# A nanobody interface with a ribbon-helix-helix protein

The target was a ribbon-helix-helix domain-containing protein from Alphaproteobacteria, possibly a single domain of it. Its site comprised two helical stretches, one rich in charged residues and the other presenting leucines and a phenylalanine.

Target sequence: MTDGVRKRSITLDGHRTSISLEEPFWEALKDLARERGVSLHALVQAIDHGRDDPDVNLSGALRVHVLRALQTKLRSFEDHSR

Starting nanobody (VHH): QLQLVESGGGLVQPGGSLRLSCAASGFTIRLFVTAWVRQPHGKGLEYIATIFGSTGVIWYSDSVKGRFTISRDNAKNTLYLQMNSLKPEDTAMYYCARLSFLTDRPTIQYKGQGTQVTVSS

The two are predicted to dock like this:
């Protein structure tokens, strides 16, 4: 399955961390990092550090971040048309 | 050097169709937010259709929704706009653009020279 969850390893603050994301979310994270002029590692680290609850799954936080970033972009066109 | 080159504009009767093309060089269009933007003579720019990078999510303005179709051929690094059921109010200079969202608003990072579309009987 091309859209299945894929496990990836990343080092955050000196610790290896596993993240499990579907390919479209991973690709969207790469898009966001490129757009913001930061490495994918730096983006993931920033999202990890910004979590209010450390018990929230990092993979889930990444999915939510991708969704909210897209929602913000779509709303920005709605606001601009006014 | 980044370039966007629009083509396919022209004079067409109301109800007619045109297909615009935008050849991109210096960047890979699949990886960035790309859009068609138009400017009627003496008026401001209007965002009309956008594809959001690798996700392929598409947005259309209400003014063109259902009549225009944005698409791309990533192998040719080319963006397209199929325009059907054209109206006189669609008369404008049409630009292909790469957008940025660094300020939480769309801004035009690069755009081409434009191609004129004139809808008149």
């Amino acid at each position: 399955m091309t859209d299945g969850v894929r496990k990836r390893s990343i080092t955050l603050d000196g610790h290896r961390t596993s993240i499990s994301l579907e390919e479209p979310f991973w690709e969207a994270l790469k898009d966001l990092a490129r757009e913001r002029g930061v490495s994918l590692h730096a983006l993931v680290q920033a999202i990890d550090h910004g979590r209010d609850d450390p018990d929230v799954n990092l993979s889930g936080a990444l999915r939510v971040h991708v969704l909210r970033a897209l929602q913000t972009k779509l709303r920005s066109f709605e606001d601009h048309s006014r | 050097q980044l370039q966007l080159v629009e083509s396919g504009g022209g004079l067409v009767q109301p109800g007619g169709s045109l297909r615009l093309s935008c050849a991109a060089s210096g960047f890979t269009i699949r990886l960035f937010v790309t859009a068609w933007v138009r400017q009627p003579h003496g008026k401001g720019l209007e965002y009309i259709a956008t594809i959001f990078g690798s996700t392929g999510v598409i947005w259309y303005s209400d003014s063109v929704k259902g009549r225009f179709t944005i698409s791309r051929d990533n192998a040719k690094n080319t963006l397209y706009l199929q325009m059907n059921s054209l109206k006189p109010e669609d008369t404008a200079m049409y630009y292909c653009a790469r957008l940025s969202f660094l300020t939480d608003r769309p801004t035009i990072q690069y755009k081409g020279q434009g191609t004129q579309v004139t809808v008149s009987s």

All structures were computer models, and all effects on binding were predicted from them rather than measured. Residues are numbered sequentially along each chain, not by an antibody scheme. Each round made changes to the best binder so far, called the parent, and was judged against it.

## The hydrophobic face and its borders

Round 1 combined Trp59→Tyr and Pro106→Gln. The tryptophan had rested on target Leu74 and Phe77, and the proline on target Ser76 and Phe77. The variant was expected to be a much weaker binder. It could not be placed reliably on the target; lost nonpolar cover around target Phe77 was a plausible cause, through either change.

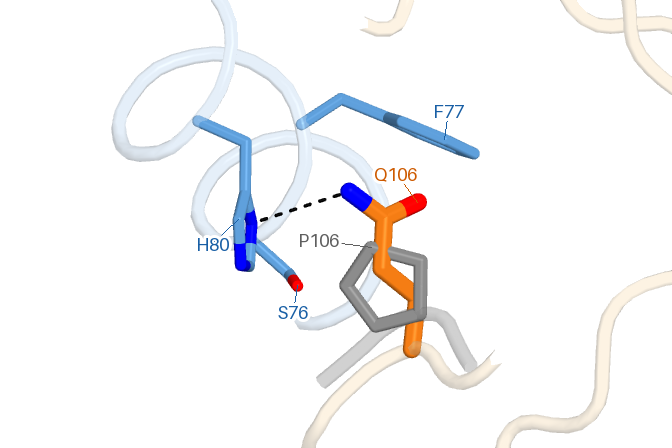
Pro106→Gln beside target Ser76, Phe77 and His80, with the old side chain gray, the new one orange and target residues blue. These views use one predicted model apiece and draw its polar contacts as dashes; the description keeps to bonds found in a majority of the models.

Round 2 tried Leu31→Gln and Trp59→Ile. Leu31 had lain against target Arg34, with a backbone hydrogen bond to it, while Trp59 covered target Leu74 and Phe77. The pair was expected to hurt greatly. No dependable complex emerged, perhaps because isoleucine could not replace the broad indole ring, although the glutamine may have contributed.

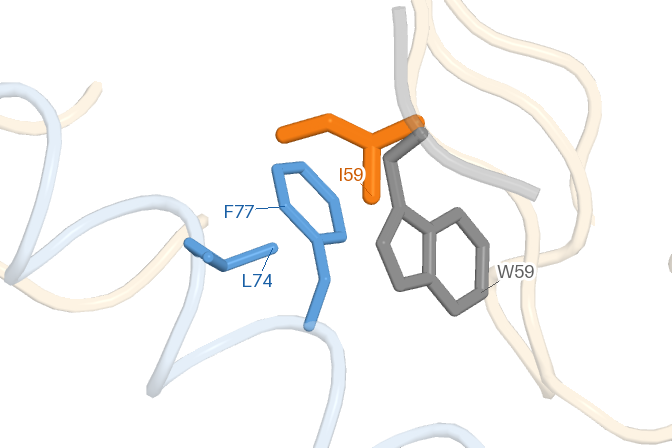
Trp59→Ile beside target Leu74 and Phe77.

In round 3, Val57→Thr altered a contact with target Leu70, and Asp104→Gly removed a side chain at a position grazing target Ser76. Weaker binding was expected. Thr57 still met Leu70, but binder Phe52, Phe101 and Arg105 lost target Leu70, Glu35 and His80, respectively. A hydroxyl against leucine, or a more flexible loop, may have loosened the fit.

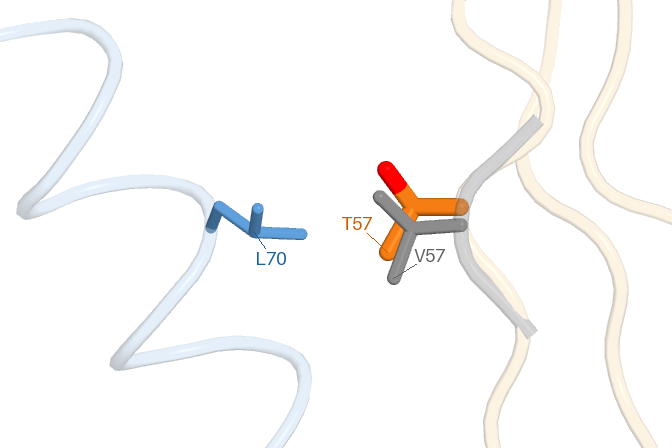
Val57→Thr beside target Leu70.

Round 4 introduced Phe52→Leu and Ser54→Ile. The ring had spanned target Leu70, Lys73, Leu74 and Phe77, and the serine had hydrogen-bonded to target Asp31. Binding was expected to stay about the same, so the parent was kept. Leu52 retained target Lys73 and Phe77. Ile54 gave up the side-chain hydrogen bond, kept the backbone one and leaned on target Glu27, Lys30 and Asp31. Gains and losses may have cancelled.

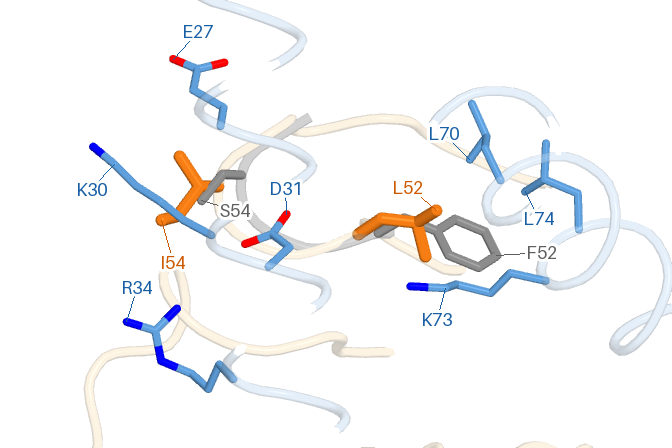
Phe52→Leu and Ser54→Ile among target Glu27, Lys30, Asp31, Leu70, Lys73 and Leu74.

Round 5 made Val57→Tyr, next to target Leu70, and Trp59→Phe, over target Leu74 and Phe77. A far weaker binder was expected, and its placement was uncertain. The tyrosine may have crowded the surface, or the smaller ring at position 59 may have covered too little.

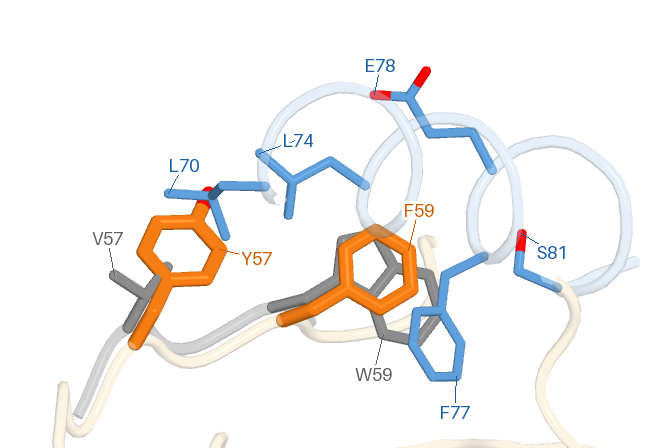
Val57→Tyr and Trp59→Phe near target Leu70, Leu74 and Phe77.

Round 6 paired Phe52→Leu, again replacing the ring that reached from target Leu70 to Phe77, with Arg105→Lys, at a contact with target His80. These changes were expected to help, and the variant became the parent. Leu52 touched only target Leu74, which binder Val57 now also reached, and Lys105 kept the histidine contact. The smaller leucine possibly let its neighbors settle, although the lysine's share was not separated.

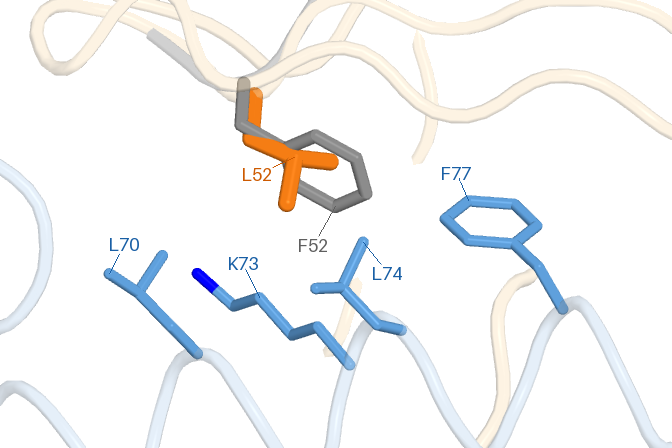
Phe52→Leu against target Leu70, Lys73, Leu74 and Phe77.

## The binder's loops and the charged rim

Round 7 tested Phe32→Trp and Phe101→Met. The first ring had lain on target Arg34, the second on target Lys73 and Phe77. Little difference in binding was expected, and neither change was kept. Both replacements preserved those contacts, suggesting some tolerance for other large, mostly nonpolar side chains. Added contacts elsewhere, including binder Leu102 with target Arg36, brought no evident benefit.

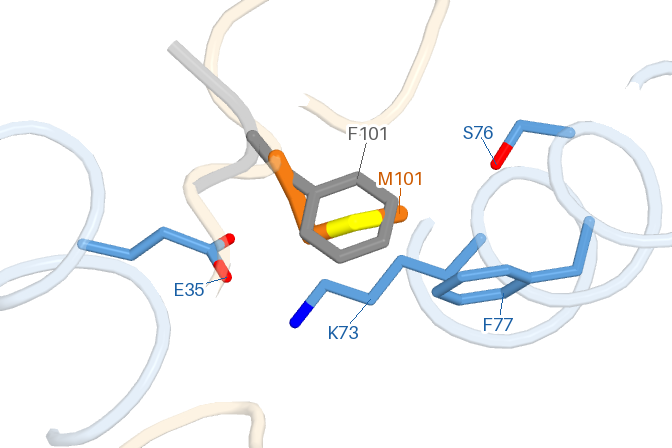
Phe101→Met near target Glu35, Lys73, Ser76 and Phe77.

Round 8 brought Arg30→Ile and Asp104→Ser. The arginine had formed a salt bridge with target Glu27, whereas the aspartate only brushed target Thr72 and Ser76. The changes were expected to hurt. Ile30 found no lasting partner and Ser104 remained peripheral, making the lost charge pair the likelier cause.

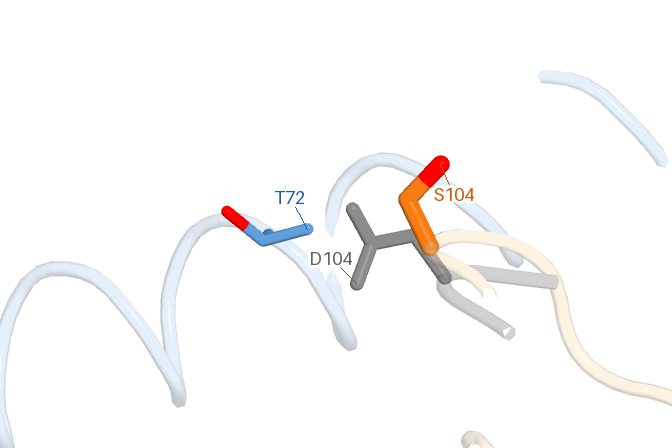
Asp104→Ser beside target Thr72.

In round 9, Trp59→Lys replaced the ring on target Leu74, Phe77 and Ser81, and Phe101→Trp enlarged the one on target Lys73 and Phe77. Much weaker binding was expected. Modelling gave no trustworthy arrangement. A charge against hydrophobic residues was probably costly, though the added bulk could also have interfered.

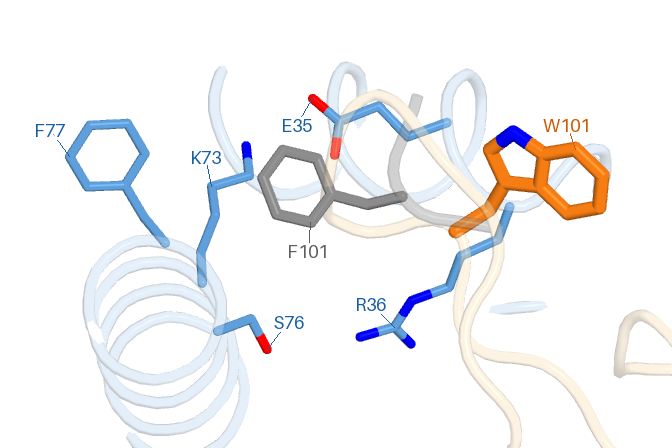
Phe101→Trp near target Glu35, Arg36, Lys73 and Phe77.

Round 10 made Leu52→Tyr, at the contact with target Leu74, and Phe101→His, at that with target Lys73 and Phe77. This was expected to hurt severely, and the binding geometry was unresolved. Both changes put polar groups where nonpolar ones had sat, possibly without hydrogen-bond partners.

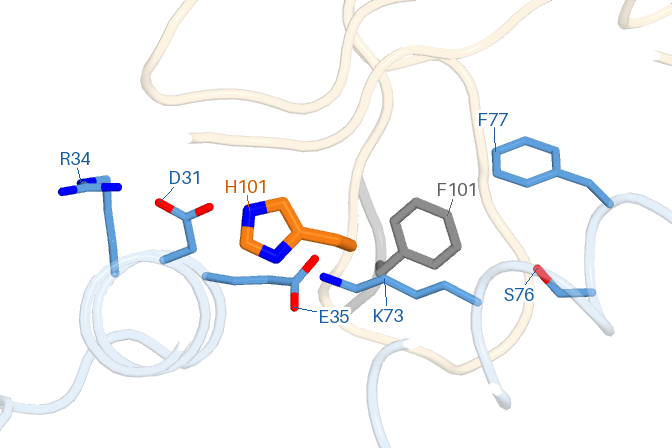
Phe101→His, overlaid on the parent's pose, near target Glu35, Lys73 and Phe77.

Round 11 joined Leu99→Ile, on target Phe77, to Asp104→Ser, at the fringe of target Thr72 and Ser76. The expected effect was neutral, and the parent stood. Ile99 held its contact, Ser104 had no stable one, and binder Trp59 gained a hydrogen bond to target Glu78. The serine's apparent harmlessness here pointed further to binder Arg30 as the loss in round 8.

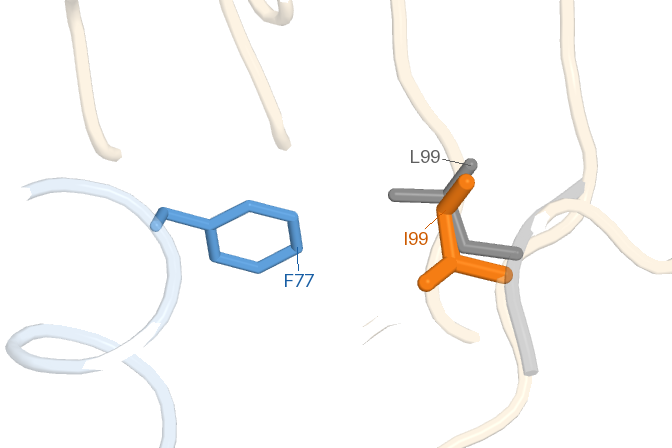
Leu99→Ile against target Phe77.

## Binder positions around target Leu74 and Phe77

Round 12 combined Leu52→Phe with Thr103→Ser. The leucine had touched target Leu74, and the threonine had no consistent contact. The variant was expected to be a much weaker binder. Phe52 reached target Leu70, Leu74 and Phe77, while Ser103 stayed free, so the contacts did not explain the decline.

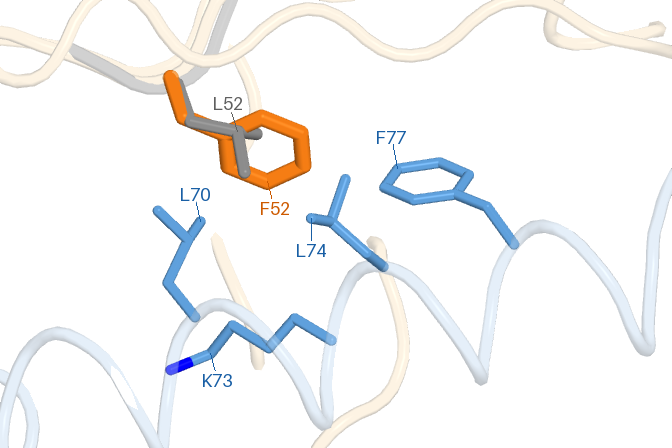
Leu52→Phe near target Leu70, Lys73, Leu74 and Phe77, with the parent overlaid on the variant's pose.

Round 13 made Val33→Ala, at a position without a regular target partner, and Leu52→Phe, over target Leu74. The pair was expected to weaken binding. Ala33 remained unengaged, and Phe52 spread over target Leu70, Lys73, Leu74 and Phe77, but binder Val57 lost Leu74. The ring's wider reach may have come at its neighbor's expense.

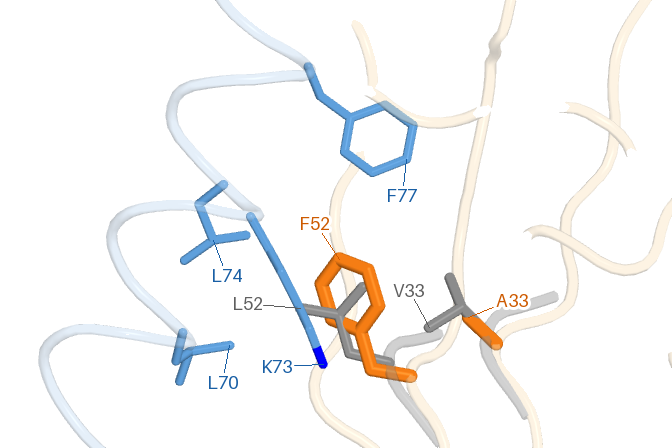
Leu52→Phe and Val33→Ala with target Leu70, Lys73, Leu74 and Phe77.

Round 14 tried Leu31→Trp, where the binder held target Arg34, and Thr50→Gln, where it met target Phe77. A large loss of binding was expected. No convincing bound arrangement was found; either larger side chain might have obstructed a close approach.

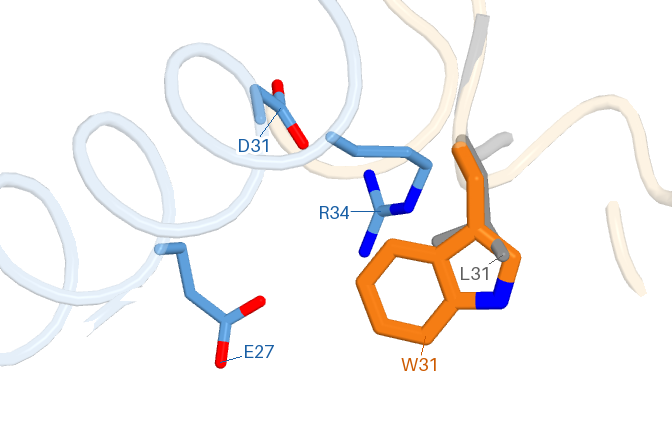
Leu31→Trp, overlaid on the parent's pose, near target Glu27, Asp31 and Arg34.

## The loops near target Asp31 and Glu35

Round 15 introduced Leu102→Asp and Thr103→Lys. The leucine had only skimmed target Glu35, and the threonine had no persistent contact. The variant was expected to be a stronger binder and became the parent. Neither new residue engaged the target steadily, leaving the gain unexplained by contacts. Charged side chains may simply have suited an exposed loop.

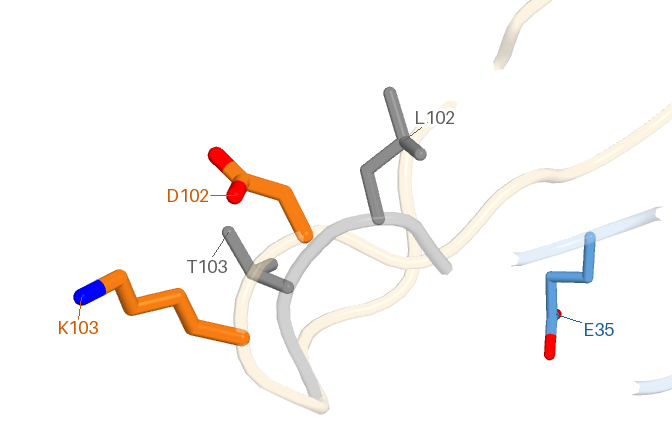
Leu102→Asp and Thr103→Lys near target Glu35.

Round 16 paired Leu52→Phe with Gly53→Ser. In this parent, the leucine lay on target Leu70 and Leu74, and the glycine just reached target Asp31. The changes were expected to hurt. Phe52 added target Lys73 and Phe77, and Ser53 hydrogen-bonded to Asp31, yet these gains did not pay off. Phenylalanine's return had now accompanied a decline with three different partners, suggesting that leucine fitted better.

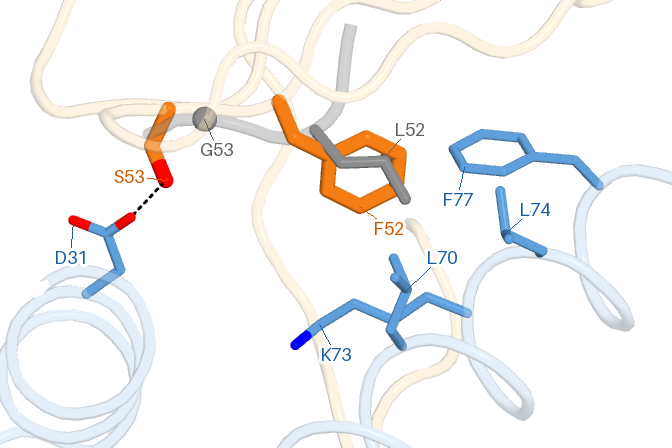
Leu52→Phe and Gly53→Ser with target Asp31, Leu70, Lys73, Leu74 and Phe77.

Round 17 tested Gly53→Leu, at the edge of target Asp31, and Trp59→His, where the indole covered target Leu74, Phe77, Glu78 and Ser81. Far weaker binding was expected, with no well-defined complex. The result fitted a need for tryptophan's large surface, although leucine might also have strained the loop.

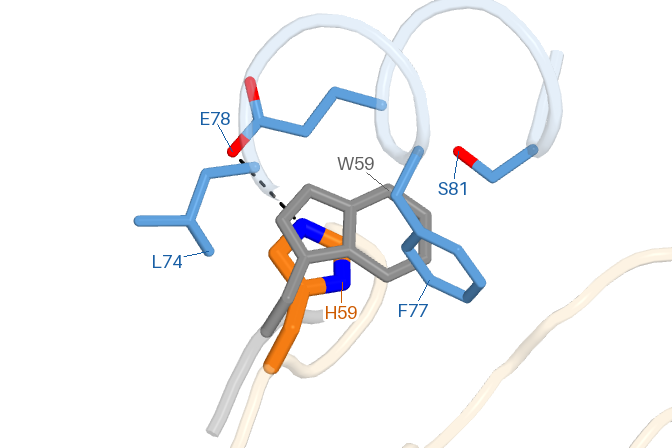
Trp59→His beside target Leu74, Phe77, Glu78 and Ser81.

Round 18 made Leu99→Met and Ser100→Thr. The leucine had rested on target Phe77, while the serine lacked a stable contact. The changes were expected to help and were kept. Met99 stayed on Phe77, and Thr100 lightly touched target Glu35. Binder Val33 gained contact with target Phe77, and binder Asp104 a backbone hydrogen bond with target Ser76. The flexible methionine or the branched threonine may have seated the loop better.

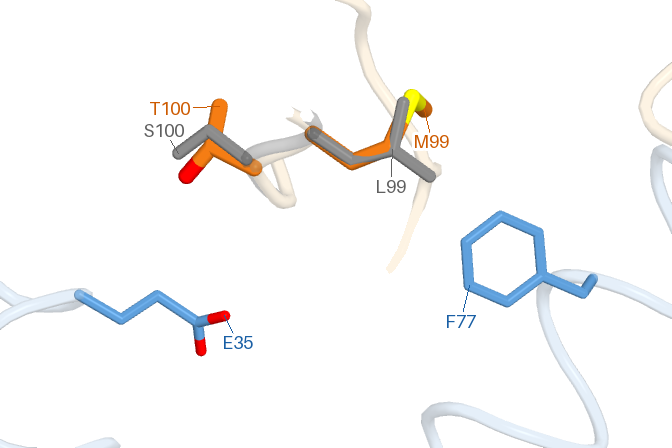
Leu99→Met and Ser100→Thr with target Glu35 and Phe77.

## The whole interface

The best design came from round 18 and carried Phe52→Leu, Leu99→Met, Ser100→Thr, Leu102→Asp, Thr103→Lys and Arg105→Lys. It was expected to be a much stronger binder than the starting nanobody, and its interface was modelled with moderate confidence.

Final sequence: QLQLVESGGGLVQPGGSLRLSCAASGFTIRLFVTAWVRQPHGKGLEYIATILGSTGVIWYSDSVKGRFTISRDNAKNTLYLQMNSLKPEDTAMYYCARMTFDKDKPTIQYKGQGTQVTVSS

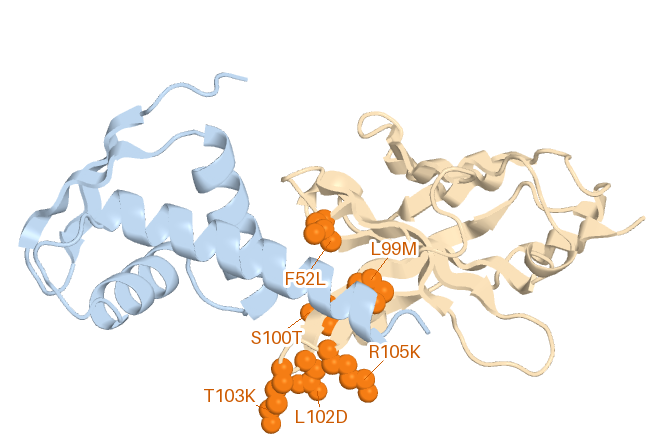
The final complex, with the target pale blue, the binder pale orange and side chains that differ from the start as orange spheres.

The predictions favored a binder that surrounded target Phe77 and the nearby leucines with largely nonpolar side chains, including Tyr47, Leu52, Val57, Trp59, Met99, Phe101 and Pro106. The most consistent preferences were tryptophan at binder position 59 and leucine over an aromatic ring at 52, though paired changes made both inferences. Position 99 accepted several aliphatic side chains, and 101 accepted phenylalanine or methionine.

At the rim, the predictions favored keeping binder Arg30 near target Glu27, with binder Leu31 and Ser54 hydrogen-bonded to target Arg34 and Asp31. Charged residues suited binder positions 102 and 103, and lysine at 105 maintained contact with target His80. The models argued against replacing Trp59, adding polar groups over the hydrophobic face, enlarging positions 31 and 50 together, or choosing a side chain merely because it touched more of the target.